Reading a minibinder interface, one mutation at a time

The starting design is a 75-residue helical minibinder, modelled with its second and third helices resting against a YqgF/RNase H-like domain-containing protein from Thermococci. Every structure and outcome here is computed, and none comes from a binding measurement.

Target sequence: MRVAIVTRNARVYYIASKVLKEYRMPFYSLRLDEKIPFDVEVVLTSKEDYDKINFPVKIIVKNENFIDELLARLEGRKRFKKVFIAIDPGERPGVAVVGDNRIVEVYHLKSPKDVDIILELLEKYPKAKIKIGHGAKRHRILMLKALARVLGEDYPVILVNERGTTPKVGGVEGSQVQDIVASINIALREGREVKIGELIYTNEPTKKEIEHIKSRSRIMSGGRITISSELAREVAKGNLTLEEAIEIHQRRCKDDFRKKGRD

Starting binder: MTPEGRERRRARLRIPLFATPDGQRILVARDIREVRAELQDVILATGNPGTPRAKELIEDLFDLFAEQRRLDDAQ

Co-folded model of the target and the binder:
Amino acid sequence: MRVAIVTRNARVYYIASKVLKEYRMPFYSLRLDEKIPFDVEVVLTSKEDYDKINFPVKIIVKNENFIDELLARLEGRKRFKKVFIAIDPGERPGVAVVGDNRIVEVYHLKSPKDVDIILELLEKYPKAKIKIGHGAKRHRILMLKALARVLGEDYPVILVNERGTTPKVGGVEGSQVQDIVASINIALREGREVKIGELIYTNEPTKKEIEHIKSRSRIMSGGRITISSELAREVAKGNLTLEEAIEIHQRRCKDDFRKKGRD
Amino acid sequence: MTPEGRERRRARLRIPLFATPDGQRILVARDIREVRAELQDVILATGNPGTPRAKELIEDLFDLFAEQRRLDDAQ
Repeated sequence: MRVAIVTRNARVYYIASKVLKEYRMPFYSLRLDEKIPFDVEVVLTSKEDYDKINFPVKIIVKNENFIDELLARLEGRKRFKKVFIAIDPGERPGVAVVGDNRIVEVYHLKSPKDVDIILELLEKYPKAKIKIGHGAKRHRILMLKALARVLGEDYPVILVNERGTTPKVGGVEGSQVQDIVASINIALREGREVKIGELIYTNEPTKKEIEHIKSRSRIMSGGRITISSELAREVAKGNLTLEEAIEIHQRRCKDDFRKKGRD
Repeated sequence: MTPEGRERRRARLRIPLFATPDGQRILVARDIREVRAELQDVILATGNPGTPRAKELIEDLFDLFAEQRRLDDAQ
């Protein structure tokens, strides 16, 4: 048995024992003066009894939430030899955390610039490496630039060939599950380690790329607007999302009307 | 999450220990581990996270992590 309850506090004993029984976890019930068996890894106790117990790993049971800390210590999230944060880049990136080839966490981001959860995951898993799919270049660059503002351009990432990880053509747009599946496939693949700074360089966009982005802005706005070639260039270079470029265009139109005094 | 999974979760929430916010966090953490373990088994058996069963489990896992974040933010 890996767990012992060691306390004089009846309330703490009741909470701890009840939760452990619901989790089907075997445990010792010990008095404070009893020798702790050698197979015990974690002691559950009260605040009052904590300093009376000579044991290296103790948890103060305040409420039922002790189970999360207990499971973390027994499962050893910090024991993963390899942790990957895998990202399927796109308008709404899929994210999977994989520890020693086991799926740990999954997310679906609202924007390629929504990197706060990735930064939180790097704090949670300090040895984690970022894997990012090779596709969706402009969205990948948007994300990598956002990460570089915090991590620096010398920060290493693993670029993964994602061939066959997502539908290539005609895939269902906006599927959270498909984006997460793609991120899991990226986590499972080998890639090459590259500095962020090497991945955020862009060539000058072609006229065709600019025209394509302008056409997409018309579709996305329901035919109401087409963004300028200047804004389309910034989208192609990975400096703006298409949504941001549409908003900037709309604000410029409002400002022009106000300055002319015709509103 | 499947209709059967939703009903099992609802039944667990009727237990007084899990009706509180702290009890809900314990239940969500347990459900995450159970779904994650089954998902891992499916992926190992098939080599493919894109199978119909794996997609169901991925959706459940996403919903559970979203719920866990909501419960953690409320504290």

On binder helix 2, Arg36, Leu39 and Gln40 meet the target around Ile103, early in a strand running from Arg102 to Tyr107. On helix 3, Leu61, Phe62 and Phe65 lie farther along that strand, while Arg69 forms a salt bridge with target Glu120. Binder Pro49, Lys55, Ile58 and Glu59 cover a target helix bearing the hydrophobic Val177, Ile180 and Ile184.

Each trial makes one mutation in the parent, meaning the best binder so far. A mutation is carried forward only if the variant outranks that parent.

Trial 1. What does p.Phe65Asn do on helix 3, where the phenyl ring rests against target Val104 and Glu105?

Result: The variant ranks higher and becomes the parent. In a shifted pose, Asn65 touches target Glu105 and Tyr107 and hydrogen-bonds to the backbone of Val106, while binder Arg69 gains contact with target Ile117. A short amide can pair with a strand's backbone as a phenyl ring cannot, which probably explains the gain.

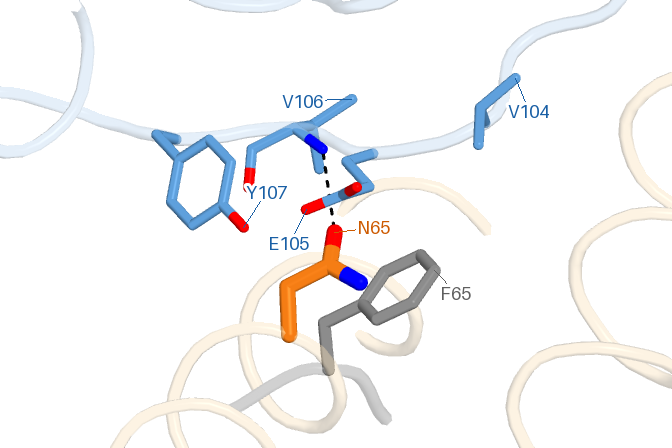
The p.Phe65Asn site, with the old side chain in gray, the new one in orange and target Val104 to Tyr107 in blue. Each close-up shows one of several predicted models, with close polar atoms joined by dashes; the discussion ignores those that don't recur across predictions.

Trial 2. How does p.Asn65Arg fare, putting a long, positive side chain in place of the amide bonded to target Val106?

Result: Computed binding goes down. Arg65 forms a salt bridge with target Glu105, but lacks the backbone bond and sits near the target's positive Lys124. The pose also moves, separating binder Arg69 from target Ile117 and Glu120. The new charge pair seems too little to cover these costs.

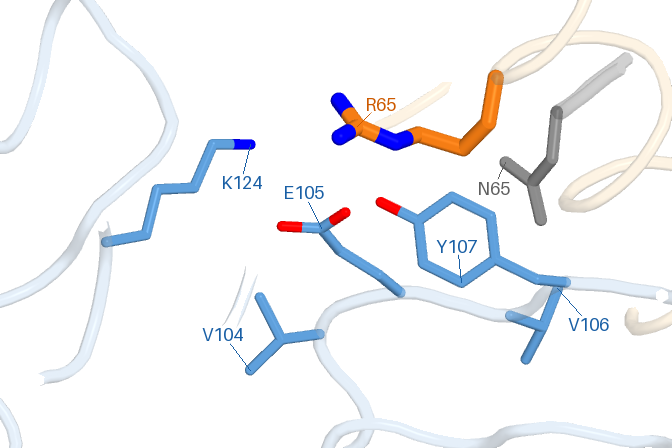
A view of p.Asn65Arg with target Glu105, Val106 and Lys124.

Trial 3. Binder Asp73, near the end of helix 3, has no stable contact with the target. What happens when p.Asp73Lys reverses its charge?

Result: This variant is predicted to bind more tightly and takes over as parent. The pose adjusts, and Lys73 joins binder Arg69 in pairing with target Glu120. A positive side chain likely suits this acidic neighbor better than a negative one.

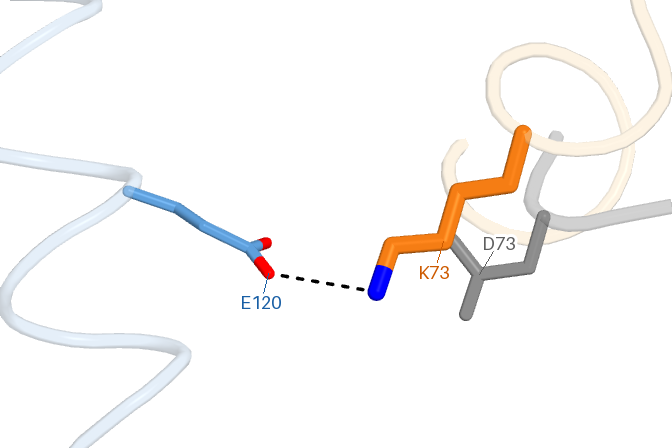
The p.Asp73Lys site and target Glu120.

Trial 4. Binder Ile26, on helix 2, touches target Glu64 in the starting design but has no lasting partner in the parent. Does p.Ile26Tyr matter?

Result: The ranking is about the same, so isoleucine stays. The larger tyrosine finds no lasting partner either.

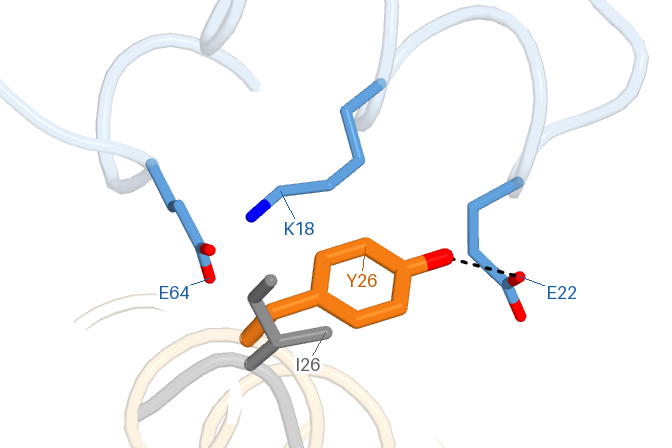
The p.Ile26Tyr site with target Lys18, Glu22 and Glu64, the parent overlaid on the new pose.

Trial 5. What about p.Ile15Val, which shortens a binder loop residue that makes no consistent target contact?

Result: Computed binding holds roughly level, and the parent is kept. Although the pose shifts, Val15 also stays out of the interface, so the missing methyl group presumably costs little.

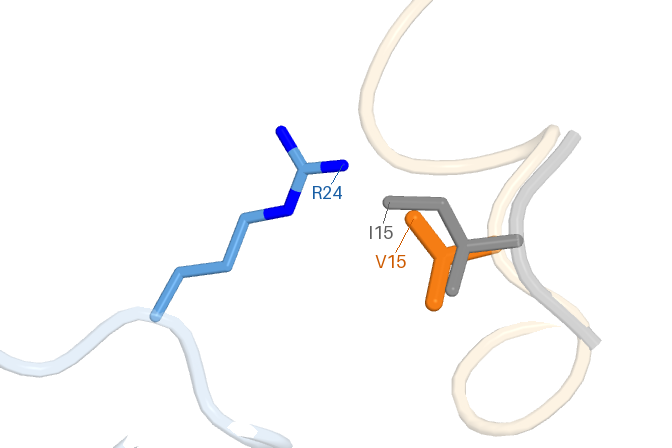
The p.Ile15Val site with target Arg24, the parent overlaid on the new pose.

Trial 6. On helix 2, Arg36 lies against target Ile103 and Val104 and hydrogen-bonds to the Val104 backbone. What is the effect of p.Arg36Lys, which keeps the charge?

Result: The variant underperforms in silico. In an altered pose, Lys36 still touches target Val104 and pairs with Glu75, and binder Ile26 and Arg30 reach target Asp68. However, the backbone bond is gone, and binder positions 36 and 43 both lose target Ile103. In this parent, the hold on the strand appears to outweigh contacts gained elsewhere.

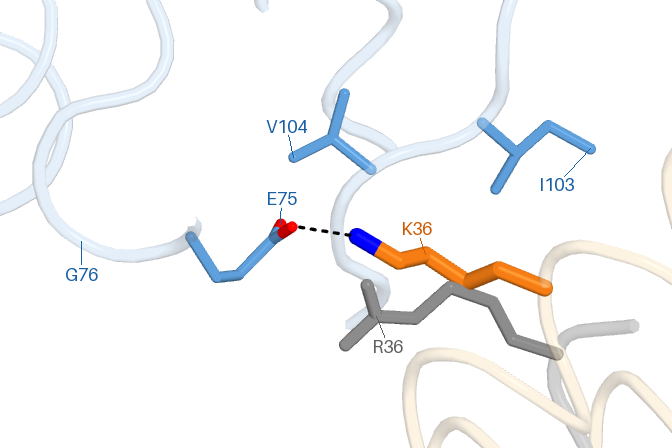
A view of p.Arg36Lys with target Glu75, Ile103 and Val104.

Trial 7. Ile58, on helix 3, nestles against target Val177, Ile180 and Ile184. How does this hydrophobic patch respond to p.Ile58Phe?

Result: The variant ranks far lower. It cannot be placed reliably on the target, so there are no new contacts to interpret. One plausible reading is that the rigid ring is too bulky for the space isoleucine fills.

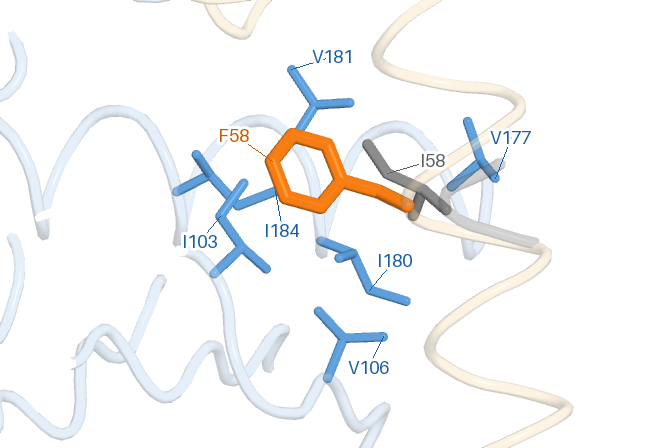
The p.Ile58Phe variant laid onto the parent's pose, with target Val177, Ile180 and Ile184.

Trial 8. What follows from p.Arg69Leu, at the helix 3 residue that leans on target Ile117 and pairs with Glu120?

Result: The mutation is predicted to weaken binding. Leu69 only grazes target Glu120. The binder resettles, with its Ile26, Ala29 and Arg36 meeting target Glu69, Ala72 and Glu75, respectively. Leucine has neither arginine's reach nor its charge, and the added contacts apparently do not compensate.

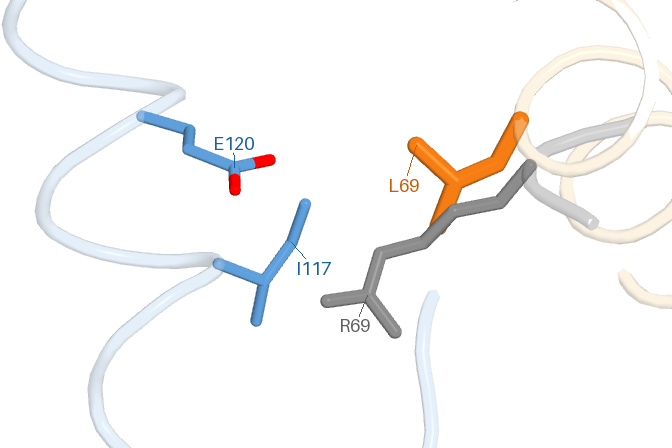
The p.Arg69Leu site with target Ile117 and Glu120.

Trial 9. Does a negative charge, introduced by p.Ile26Glu, change anything at a helix 2 position with no regular target partner?

Result: Predicted binding is essentially unchanged. Glu26 stays unengaged, like isoleucine and tyrosine, suggesting that this position has little say in the present interface.

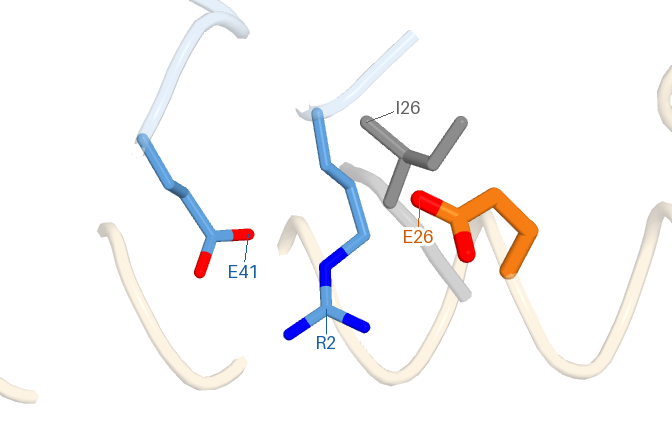
A view of p.Ile26Glu with target Arg2 and Glu41.

Trial 10. Phe62, on helix 3, contacts target Tyr107, His108, Gln176 and Ile180. What happens when p.Phe62Ala reduces its side chain to a methyl group?

Result: The variant outperforms the parent in silico and replaces it. Ala62 only brushes target Val106, Gln176 and Ile180, and the pose changes. The contacts alone do not explain the gain, though removing the ring may let the helix settle more comfortably.

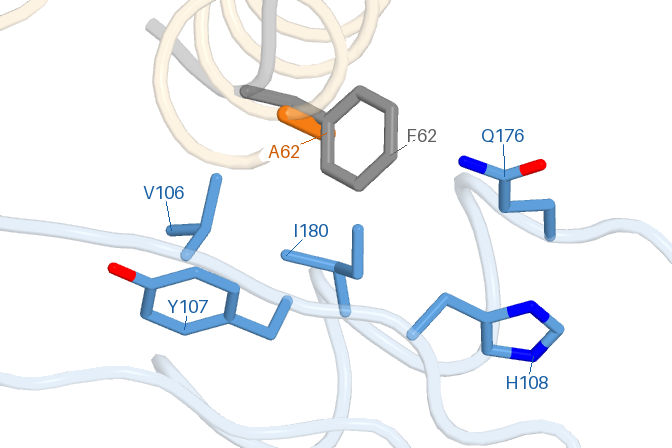
The p.Phe62Ala site with target Val106, Tyr107, His108, Gln176 and Ile180.

Trial 11. In the new parent, binder Arg36 touches only target Val104, without a backbone hydrogen bond. How does p.Arg36Lys fare in this setting?

Result: The two rank about equally, and arginine is retained. Lys36 touches target Val104 and bonds to its backbone, while binder Ile43 loses target Ile103. Arginine has less to give up here than in trial 6, which may be why the same mutation has a different effect.

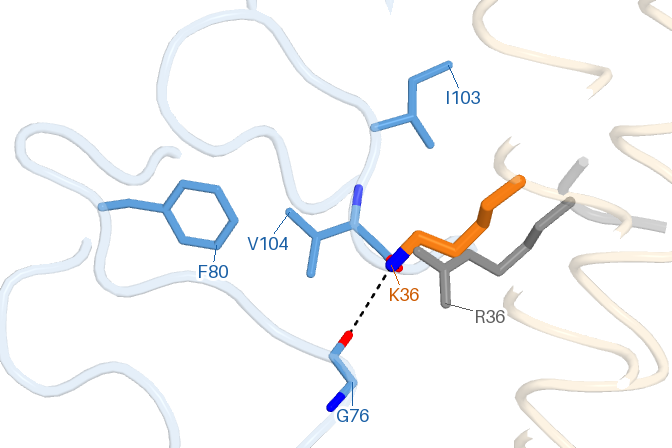
A view of p.Arg36Lys with target Gly76, Phe80, Ile103 and Val104.

Trial 12. What does p.Ile43Val do on helix 2, where the isoleucine sits against target Ile103?

Result: Computed binding hardly moves, and the parent stands. Val43 makes only glancing contact with target Ile103, while binder Arg33 gains a salt bridge to target Glu41. Either the lost packing is minor or the new pair offsets it.

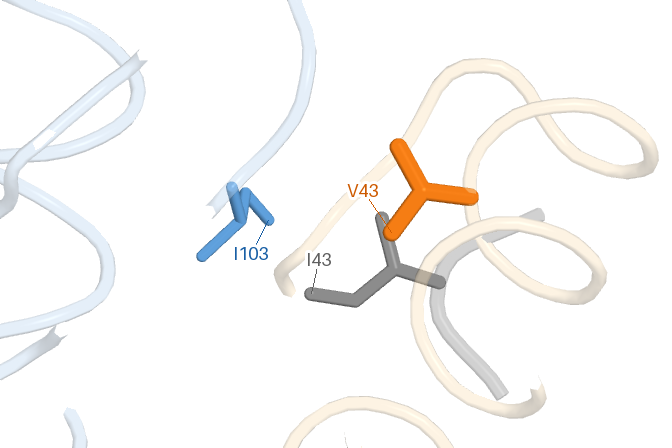
The p.Ile43Val site and target Ile103.

Trial 13. Asn48, in the loop between binder helices 2 and 3, has no persistent target contact. What comes of making it hydrophobic with p.Asn48Ile?

Result: The variant ranks alongside the parent and is set aside. Ile48 does not engage the target either, so its added hydrophobic surface seems to go unused.

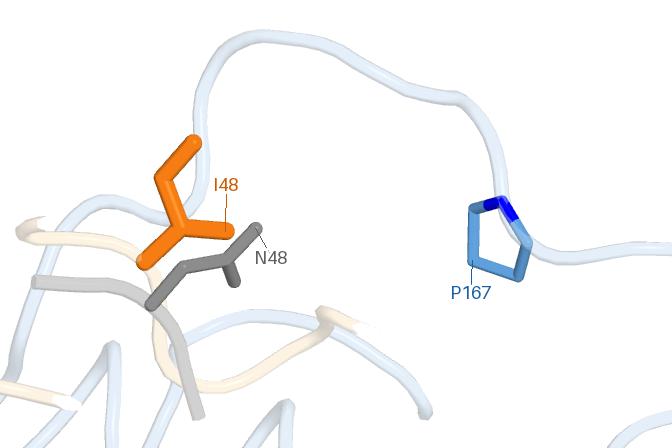
A view of p.Asn48Ile with target Pro167.

Trial 14. Binder Asn65 still touches target Glu105 and Tyr107 and bonds to the Val106 backbone. How does the flexible, nonpolar side chain of p.Asn65Met compare?

Result: The variant is predicted to bind more weakly. Met65 lies along target Glu105, Val106 and Tyr107 but makes no hydrogen bond. Since the packing survives, the missing bond is the likeliest cause.

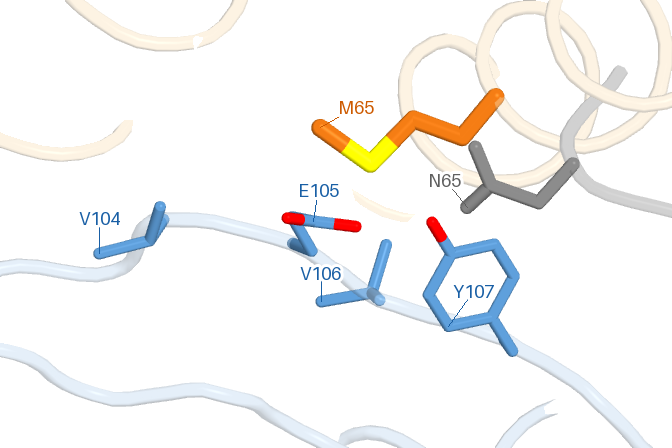
The p.Asn65Met site with target Val104 to Tyr107.

Trial 15. On helix 2, Gln40 rests against target Arg102. What does p.Gln40Glu do by adding a negative charge in nearly the same shape?

Result: Predicted binding stays about level, so glutamine remains. Glu40 keeps the contact and adds a salt bridge to target Arg102, but binder Ile43 loses target Ile103. These changes may cancel, or the bridge may be worth little in competition with water.

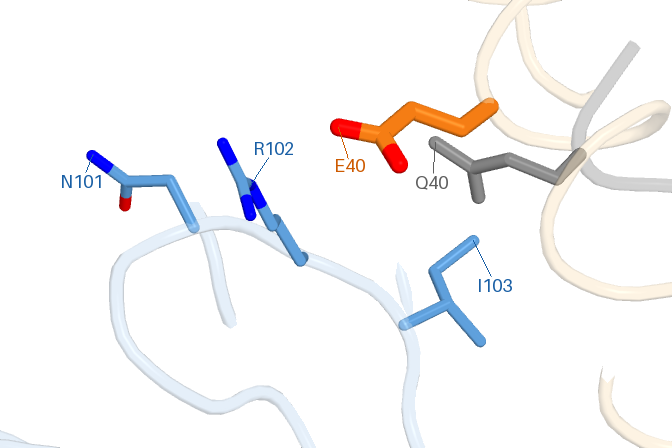
A view of p.Gln40Glu with target Asn101, Arg102 and Ile103.

Trial 16. What happens when p.Ile58Val shortens the binder side chain lying against target Val177, Ile180 and Ile184?

Result: There is no clear change in rank, and isoleucine is kept. Val58 holds on to target Val177 and Ile180 but no longer reaches Ile184. Taken with trial 7, this suggests the site accepts a slightly smaller branched residue much more readily than a large aromatic one.

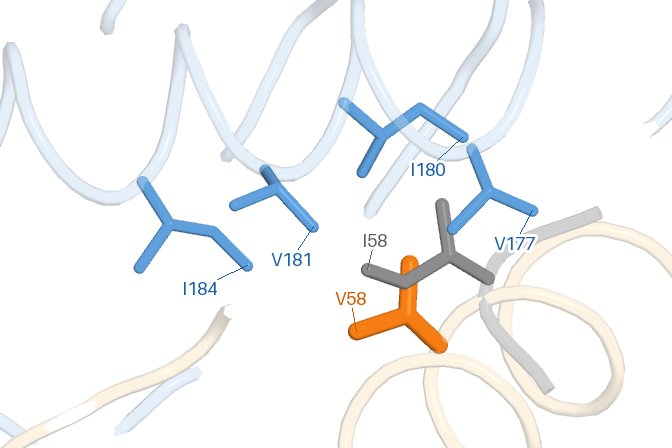
The p.Ile58Val site with target Val177, Ile180, Val181 and Ile184.

Trial 17. Binder Ala62 lightly contacts target Val106, Gln176 and Ile180. Does the hydroxyl group added by p.Ala62Ser make a difference?

Result: The variant performs much like the parent in silico, and alanine stays. Ser62 skims target Val106, Tyr107, His108 and Ile180. Small size seems to matter more here than polarity.

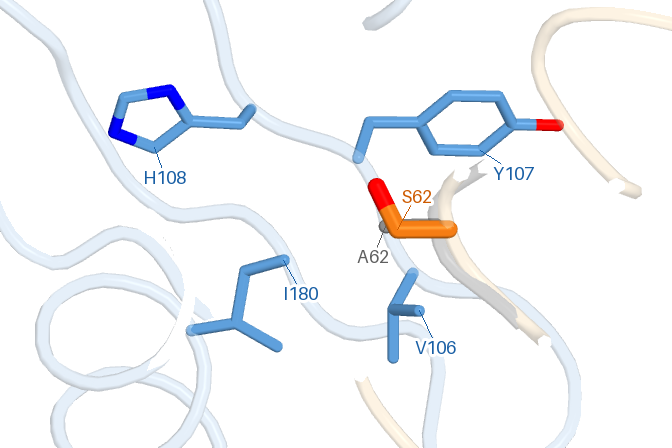
The p.Ala62Ser site with target Val106, Tyr107, His108 and Ile180, the parent overlaid on the new pose.

Trial 18. With Ala62 and Lys73 now in the binder, what does p.Asn65Arg do in place of the amide that touches target Glu105 and Tyr107 and bonds to Val106?

Result: Computed binding goes down sharply. Arg65 still touches target Glu105 and Tyr107, but bonds to the backbone at Val104 instead of Val106 and again approaches the positive Lys124. Binder Lys73 also loses its salt bridge to target Glu120. As in trial 2, charge repulsion and a disturbed Glu120 pairing probably compound the loss of the Val106 bond.

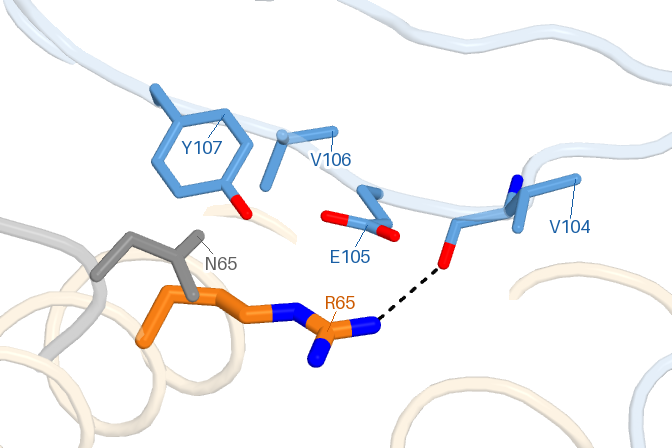
A view of p.Asn65Arg with target Val104 to Tyr107.

The best design in the series is the trial 10 variant, carrying p.Phe62Ala, p.Phe65Asn and p.Asp73Lys, all on helix 3. It ranks far higher than the start, and its interface is predicted with confidence.

Final binder: MTPEGRERRRARLRIPLFATPDGQRILVARDIREVRAELQDVILATGNPGTPRAKELIEDLADLNAEQRRLDKAQ

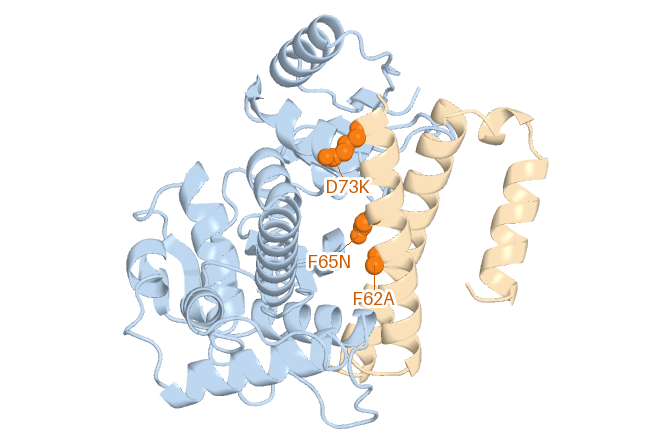
The final complex, with the target in pale blue, the binder in pale orange and side chains that differ from the start as orange spheres.

Along the target's Arg102 to Tyr107 strand, the predictions favor asparagine at binder position 65, hydrogen-bonded to the target Val106 backbone, with binder Arg36, Leu39, Gln40, Ile43 and Leu61 packed alongside. Opposite target Glu120, they favor long, positive side chains such as binder Arg69 and Lys73. Against target Val177, Ile180 and Ile184, they favor isoleucine or valine at binder position 58, with a small residue, alanine or serine, nearby at 62. Binder Pro49, Lys55 and Glu59 also touch this helix but, like Leu39 and Leu61, go untested.

The predictions argue against phenylalanine at binder positions 58 and 62, against phenylalanine, methionine or arginine at 65, and against trading the charge at 69 for leucine. Lysine at 36 is tolerated in only one of the two parents tried, and the mutations at 15, 26 and 48 make little difference. Overall, the modelled interface favors a well-placed backbone hydrogen bond, positive charge facing target Glu120 and modestly sized side chains against the hydrophobic helix.